# Swapping residues on a nanobody against a DUF3168 protein

The target is a DUF3168 domain-containing protein from Hyphomicrobiales, possibly just one domain of it.

Target sequence: MSAPSHELVGLATARLRTYAPLTALIGANRVFLRVPDEERPPYVAMGEAVTRRSDVTCRRSTTVDLTVHAYSISSNSLQDVRAIADAVATALHDYPLALPTKRLVTLEHHGERVFYDVDGITGHAVVDFAAIIETP

Starting nanobody, numbered sequentially along the chain: EVQLVESGGGLVQAGESLRLSCAASGSISDLYLAGWYRQPPGKQREGVAAITDDGSTDYAESVKGRFAISKANAKNTVYLQMNSLRPEDTAVYYCKVFTASNDYWGQGTQVTVSS

A model of the two together, with the target as the first chain:
């Protein structure tokens, strides 16, 4: 049995890889499930997917909290990484991902945090989502 | 650049079996998820089966018990074994592979099941 989070992460990644406003900002093939060694910004990396079992109804449903990370190097401001985060949020919010064996009920953008990483030069955004997924 | 080629489709009678292959032109050792979808005539594309990188599988309810998804990493190939075929299984079948860096669709293979 494939985990609901596994299908969610895969399909969300594929959506981001094909969302033109995002690829215009970061380039083609720059959304990673696992970031290559020594990869240089800008790029987007899929973050944690935390599964919570929560349902007492006759339908089985799972809540998955998903984070997506964006990185950009800009010596002047966080504006570049904020634009990437906005594109990520827009790409996924309410987007009807066609999961192969599960049904996506909702996918909602819940907010983001934008800051410089510890190196002081890499802009970093953490974009938060919540999904409700039903298994038939 | 990886390309996926589906094969194994065709015309069969109800109750017969087919095995679809989705062969990748390059390595898919970093596969995260693979799936089969199908699009019946005049209907929306629907999910059929999924296999994860750790080998876990799942299926749409309509095919559970009749279809089996598998992979052979050494051959860069994903398979769909379709048993006890029904006319309702008539569709164009597509494979989709999701990797660490990219995702790919096949071009599709027609399966037609006559009664």

All structures and outcomes here are predicted by a model, and none has been checked by experiment.

1. The first mutant pairs Y32R in the binder's CDR1 with F98Y in CDR3. Y32 rests against target H6, V9, G10 and L33 and hydrogen-bonds to H6 through backbone, while F98 covers target G10, L11 and A14. Predicted binding is sharply reduced, so the starting design remains the incumbent, the best so far. The model cannot place the mutant with confidence. A charge and a new hydroxyl may both suit this largely nonpolar surface poorly, but their effects cannot be separated.

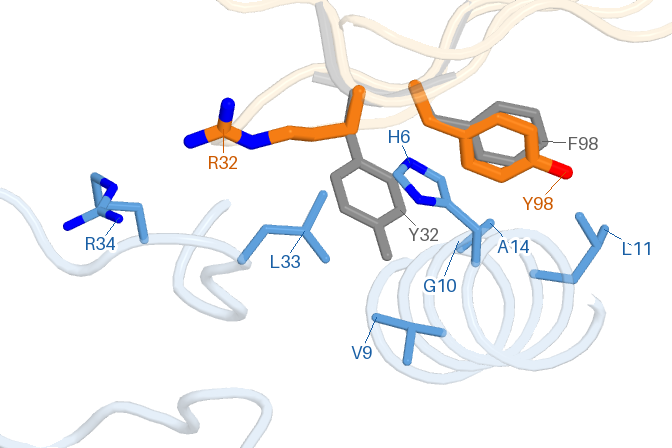
Y32R and F98Y laid onto the earlier design's pose near target H6, V9, G10, L11, A14 and L33, with old side chains in gray, new ones in orange and target residues in blue. The close-ups each come from a single predicted structure, whose polar contacts are dashed; the text follows the consensus of the predictions, so the two can differ.

2. Next come T52L in CDR2 and T99W in CDR3. T52 touches target S2 and H6, and T99 has a backbone hydrogen bond to target R17. This mutant is far less likely to bind, by the model, and is dropped. No reliable binding mode emerges. Both swaps replace a small, beta-branched residue with a larger hydrophobic one, and either could be hard to accommodate.

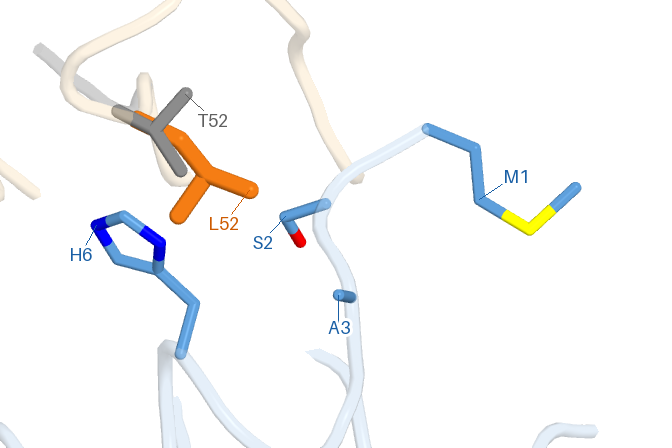
T52L laid onto the earlier design's pose, with target M1, S2, A3 and H6.

3. D58S changes a CDR2 aspartate that touches target M1 and T101 and forms a salt bridge with target K102. Predicted binding is essentially unchanged, and the incumbent stays. Serine keeps the T101 contact and hydrogen-bonds to K102 and the backbone of target S2, while binder T57 loses its backbone bond to M1. The negative charge seems dispensable when a small polar group can stand in.

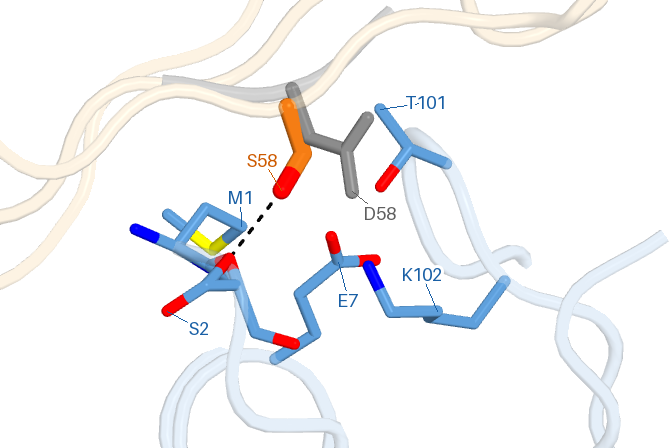
D58S with target M1, S2, E7, T101 and K102.

4. D58M puts a long, nonpolar side chain in place of the same aspartate, the partner of target K102. Predicted affinity is much lower. Methionine lies against target A3, E7 and T101, but the salt bridge goes. Binder T52, D53 and T57 also lose contacts with target S2, H6 and M1, respectively. Despite a new hydrogen bond from binder N102 to target N29, the extra bulk appears to unseat CDR2.

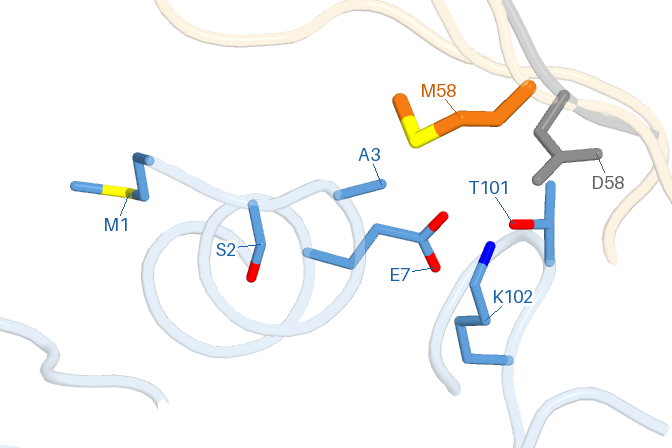
D58M with target M1, A3, E7, T101 and K102.

5. A50L in CDR2 arrives with T99S. A50 sits against target P100, and T99 bonds to target R17 through backbone. The mutant ranks lower and is set aside. S99 keeps the R17 bond, and L50 reaches target E7 and T101 as well as P100. However, binder Y37 and D53 lose their hydrogen bonds to target A98 and H6, and binder D58 ends up near the like-charged target E7. Leucine may be wedging the surfaces apart, though T99S could contribute.

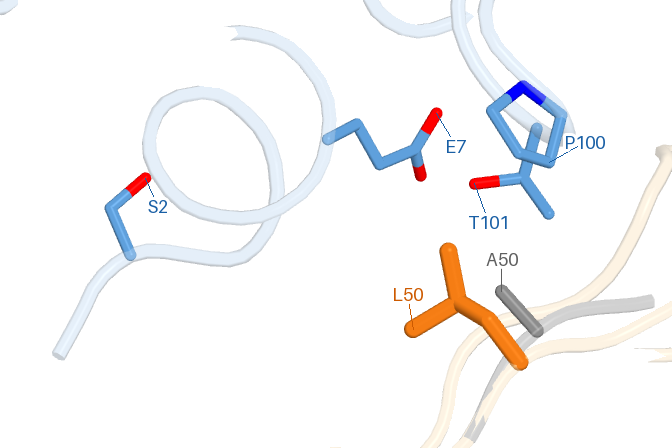
A50L with target S2, E7, P100 and T101.

6. A50Y, on its own, replaces the methyl group beside target P100 with an aromatic ring. The result is a much poorer predicted binder, with no dependable placement on the target. The likeliest reading is that position 50 has room for alanine and little more.

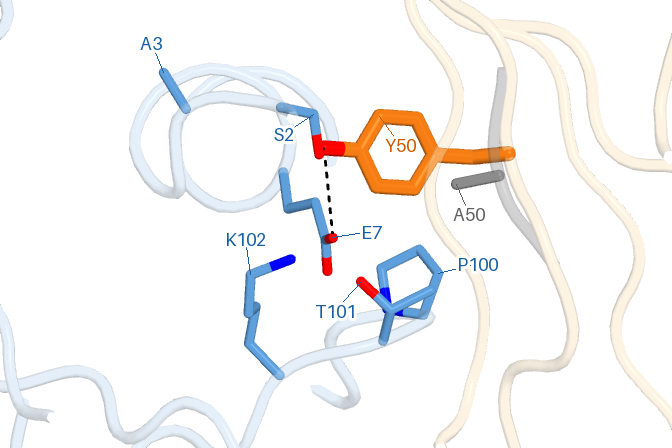
A50Y with target S2, A3, E7, P100, T101 and K102.

7. S101Y changes a CDR3 serine whose contact is a backbone hydrogen bond to target R17. Predicted affinity is higher, and this mutant becomes the incumbent. Tyrosine keeps that bond and adds contact with target F32 and P36. Aromatic rings pair well with phenylalanine and proline, so the gain probably comes from covering nonpolar surface that serine left unused.

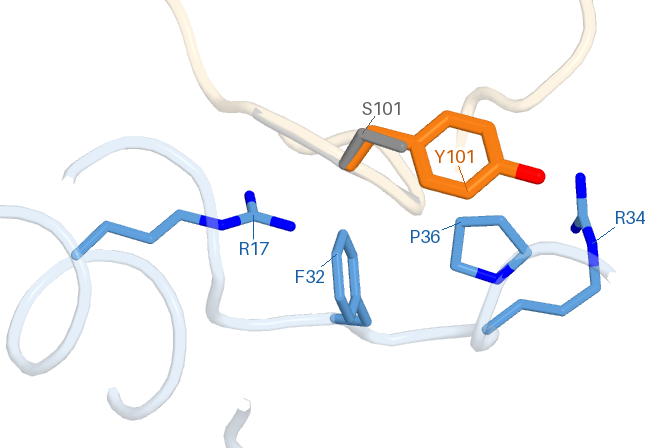
S101Y with target R17, F32, R34 and P36.

8. With Y101 carried forward, D58H revisits the aspartate beside target M1, T101 and K102. Predicted binding is reduced. Histidine touches target A3 and T101 but makes no bond to K102, and binder T52 and T57 lose their contacts with target S2 and M1. As with methionine, a larger side chain seems to disturb the fit at the target's N-terminus.

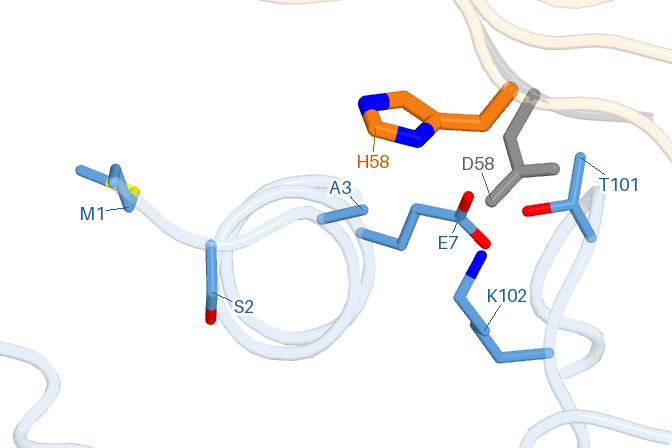
D58H with target M1, S2, A3, T101 and K102.

9. D58T offers a branched, hydroxyl-bearing residue in exchange for that aspartate and its salt bridge to target K102. It ranks far lower than the incumbent. Threonine hydrogen-bonds to target E7 and T101, and binder D30 gains a salt bridge with target R34, but the backbone bonds from binder Y32 to target H6 and binder T57 to target M1 disappear. Since serine was tolerated, branching may be the trouble, although the contacts do not fully explain so large a drop.

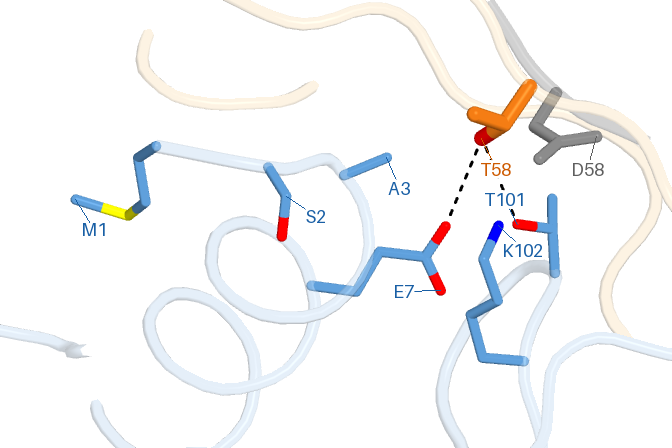
D58T with target M1, E7, T101 and K102.

10. A50N and S56I both fall in CDR2, where A50 meets target P100 and S56 only grazes target M1 and S2. Predicted affinity is much lower. N50 hydrogen-bonds to target E7 and I56 leans on S2. Meanwhile, binder Y32, L33 and Y37 lose interactions with target H6, E7 and A98, respectively, and binder D58 draws close to E7's negative charge. This fits the idea that position 50 is cramped, though S56I may share the responsibility.

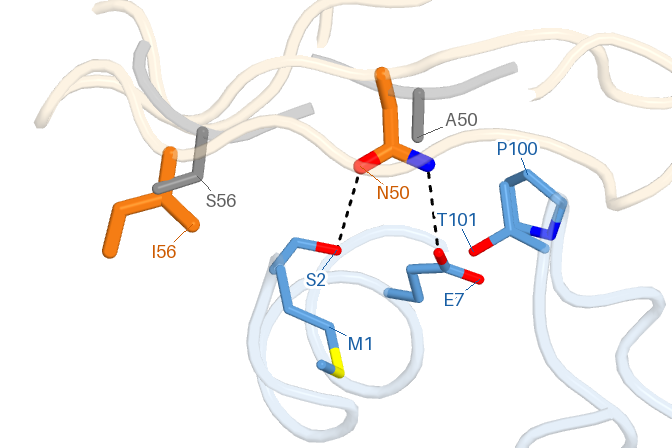
A50N and S56I with target M1, S2, E7 and P100.

11. Y32M exchanges the ring lying across target H6, V9, G10 and L33 for a flexible hydrophobic chain. By the model, the mutant is far less likely to bind. Methionine retains only the contact with target L33, and binder D53 loses its hydrogen bond to H6. Hydrophobicity alone appears insufficient here, and the tyrosine's broad, flat shape probably matters.

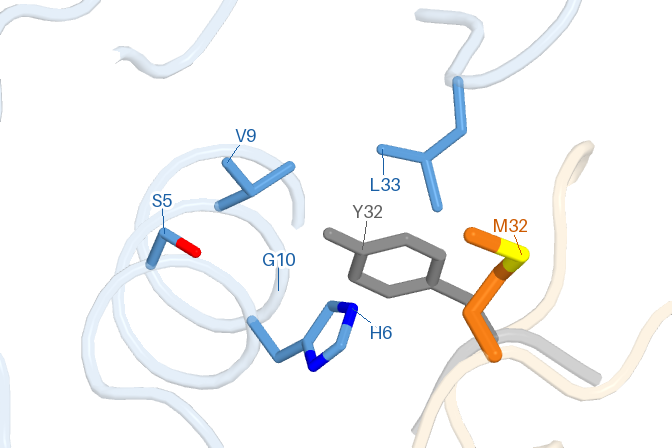
Y32M with target S5, H6, V9, G10 and L33.

12. Y32L is combined with S56R, changing both the tyrosine against target H6, V9, G10 and L33 and the serine that skims target M1 and S2. Predicted binding is greatly reduced, and the model settles on no clear arrangement. Losing the ring is a plausible cause after Y32M, but the arginine's role is unknown.

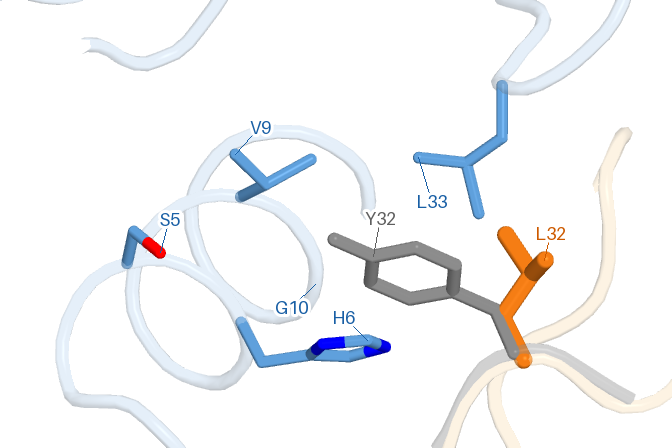
Y32L laid onto the earlier design's pose, with target H6, V9, G10 and L33.

13. L33I in CDR1 comes with K96D in CDR3. The binder's L33 contacts target E7, while K96 makes only glancing contact with target A14. This is a much poorer predicted binder, and its position on the target is uncertain. The old contacts explain little. Reversing a charge at the base of CDR3 or moving a branch point in CDR1 might alter loop shape.

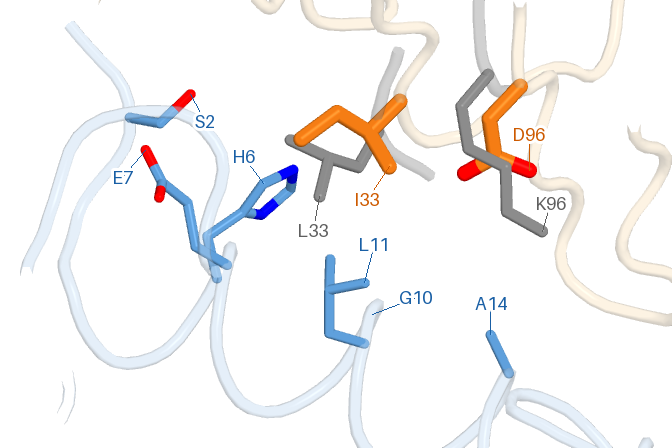
L33I and K96D with target H6, E7, G10, L11 and A14.

14. T99W now appears alone, replacing the threonine that bonds through backbone to target R17. The mutant ranks far lower and yields no trustworthy complex, so this swap can do the damage without T52L. A backbone bond can still depend on its side chain: tryptophan may distort the stretch of CDR3 that wraps R17.

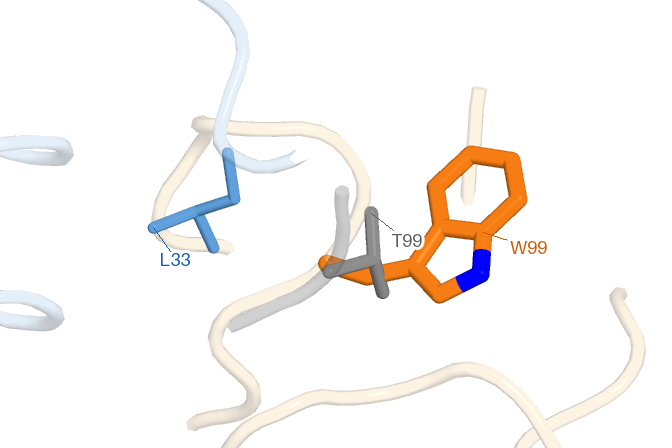
T99W laid onto the earlier design's pose, with target L33.

15. Y32H and D58Y replace the tyrosine over target H6, V9, G10 and L33 and the aspartate paired with target K102. Predicted affinity is far lower, and the model is unsure how the proteins would meet. Histidine offers a smaller, more polar ring, while tyrosine adds bulk where methionine and histidine fared poorly. Either could account for the loss.

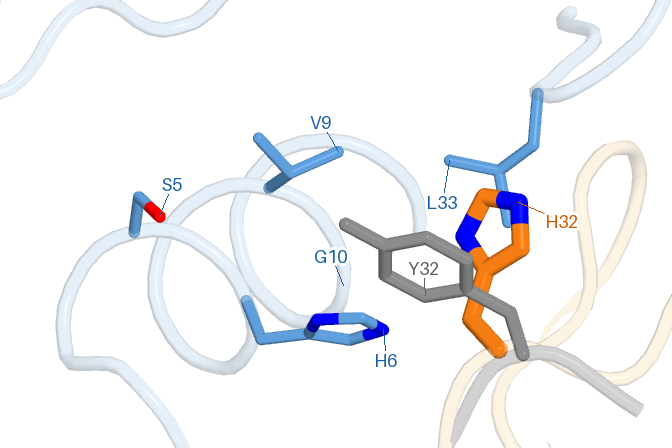
Y32H laid onto the earlier design's pose, with target H6, V9, G10 and L33.

16. D58G and F98I shrink two side chains: the aspartate next to target M1, T101 and K102, and the phenylalanine on target G10, L11 and A14. Predicted binding is improved, and both swaps join Y101 in a new incumbent. G58 only brushes target S2 and T101, while I98 keeps G10 and L11. Binder D30 gains a salt bridge with target R34, and binder T57 loses its bond to M1. Less bulk may let the nanobody seat more comfortably, but neither swap can be credited alone. The D30 bridge also appeared with D58T, so it is no guarantee of a gain.

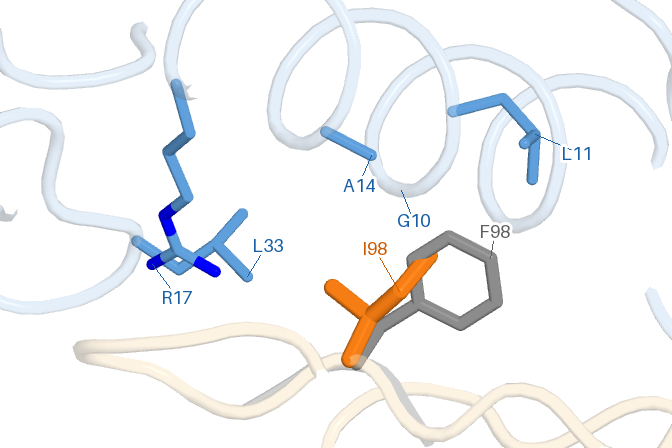
F98I with target G10, L11, A14, R17 and L33.

17. Y32L returns alongside D103I in CDR3. Y32 still spans target H6, V9, G10 and L33, and D103 touches target A14 and forms a salt bridge with target R17. The mutant is much less likely to bind, by the model, which finds no convincing fit. Isoleucine cannot pair with arginine's charge, but with the tyrosine also gone, that cost cannot be isolated.

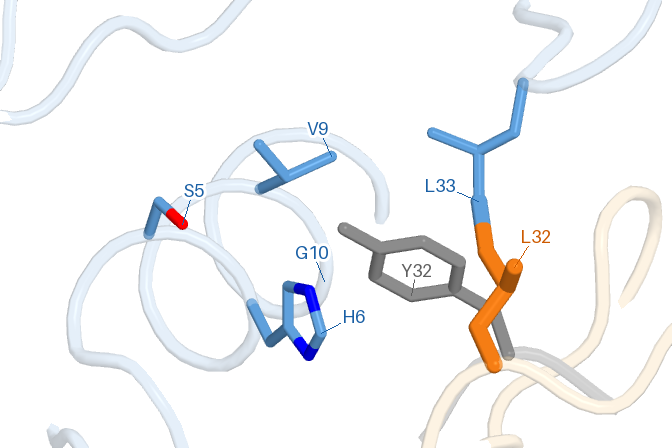
Y32L with target S5, H6, V9, G10 and L33.

18. Y32N and I98K replace the residues that together cover target H6, V9, G10, L11 and L33. Predicted binding is sharply reduced, with no well-defined complex, and the incumbent holds. An amide and a charged amine are probably poor partners for this mostly nonpolar patch, though their shares of the loss are unknown.

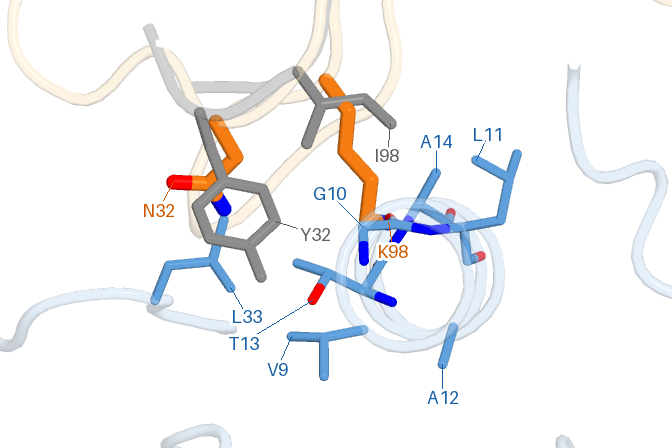
Y32N and I98K laid onto the earlier design's pose, with target V9, G10, L11, A14 and L33.

The best design overall is mutant 16, carrying D58G, F98I and S101Y. It ranks far higher than the starting nanobody, and its interface is predicted with confidence.

Final sequence: EVQLVESGGGLVQAGESLRLSCAASGSISDLYLAGWYRQPPGKQREGVAAITDDGSTGYAESVKGRFAISKANAKNTVYLQMNSLRPEDTAVYYCKVITAYNDYWGQGTQVTVSS

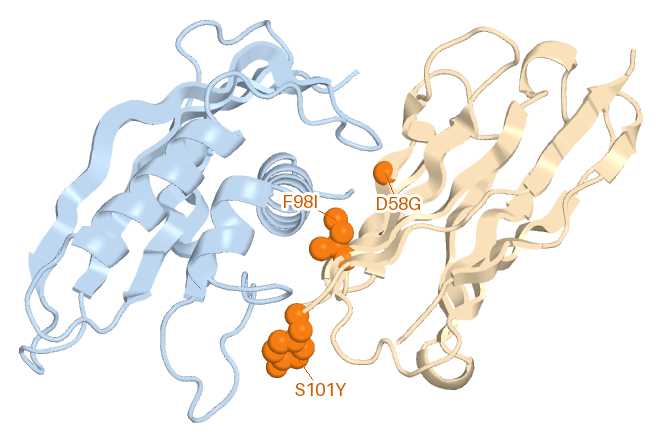
The whole final complex, with the target in pale blue, the binder in pale orange and side chains that differ from the start as orange spheres.

For this target, the predictions favor nonpolar cover over the helix face running from H6 to A14. On the binder, that means tyrosine at 32 and a hydrophobic residue at 98, either isoleucine, as in the best design, or phenylalanine. Every mutant lacking Y32 fares much worse, although only Y32M tests the position alone.

They also favor a CDR3 whose residues 99 to 102 hold target R17 through backbone hydrogen bonds, with D103 supplying the opposite charge. Tyrosine at binder position 101, against target F32 and P36, is the only swap shown to help by itself. Binder D30 pairs with target R34, and binder T52 and D53 meet target H6.

Near target P100 and the N-terminus, the predictions favor small binder side chains: alanine at 50, alongside framework Y37, and glycine, serine or aspartate at 58. They argue against enlarging 50, against bulk or branching at 58, against tryptophan at 99 and, less certainly, against charged or strongly polar replacements at 32 and 98.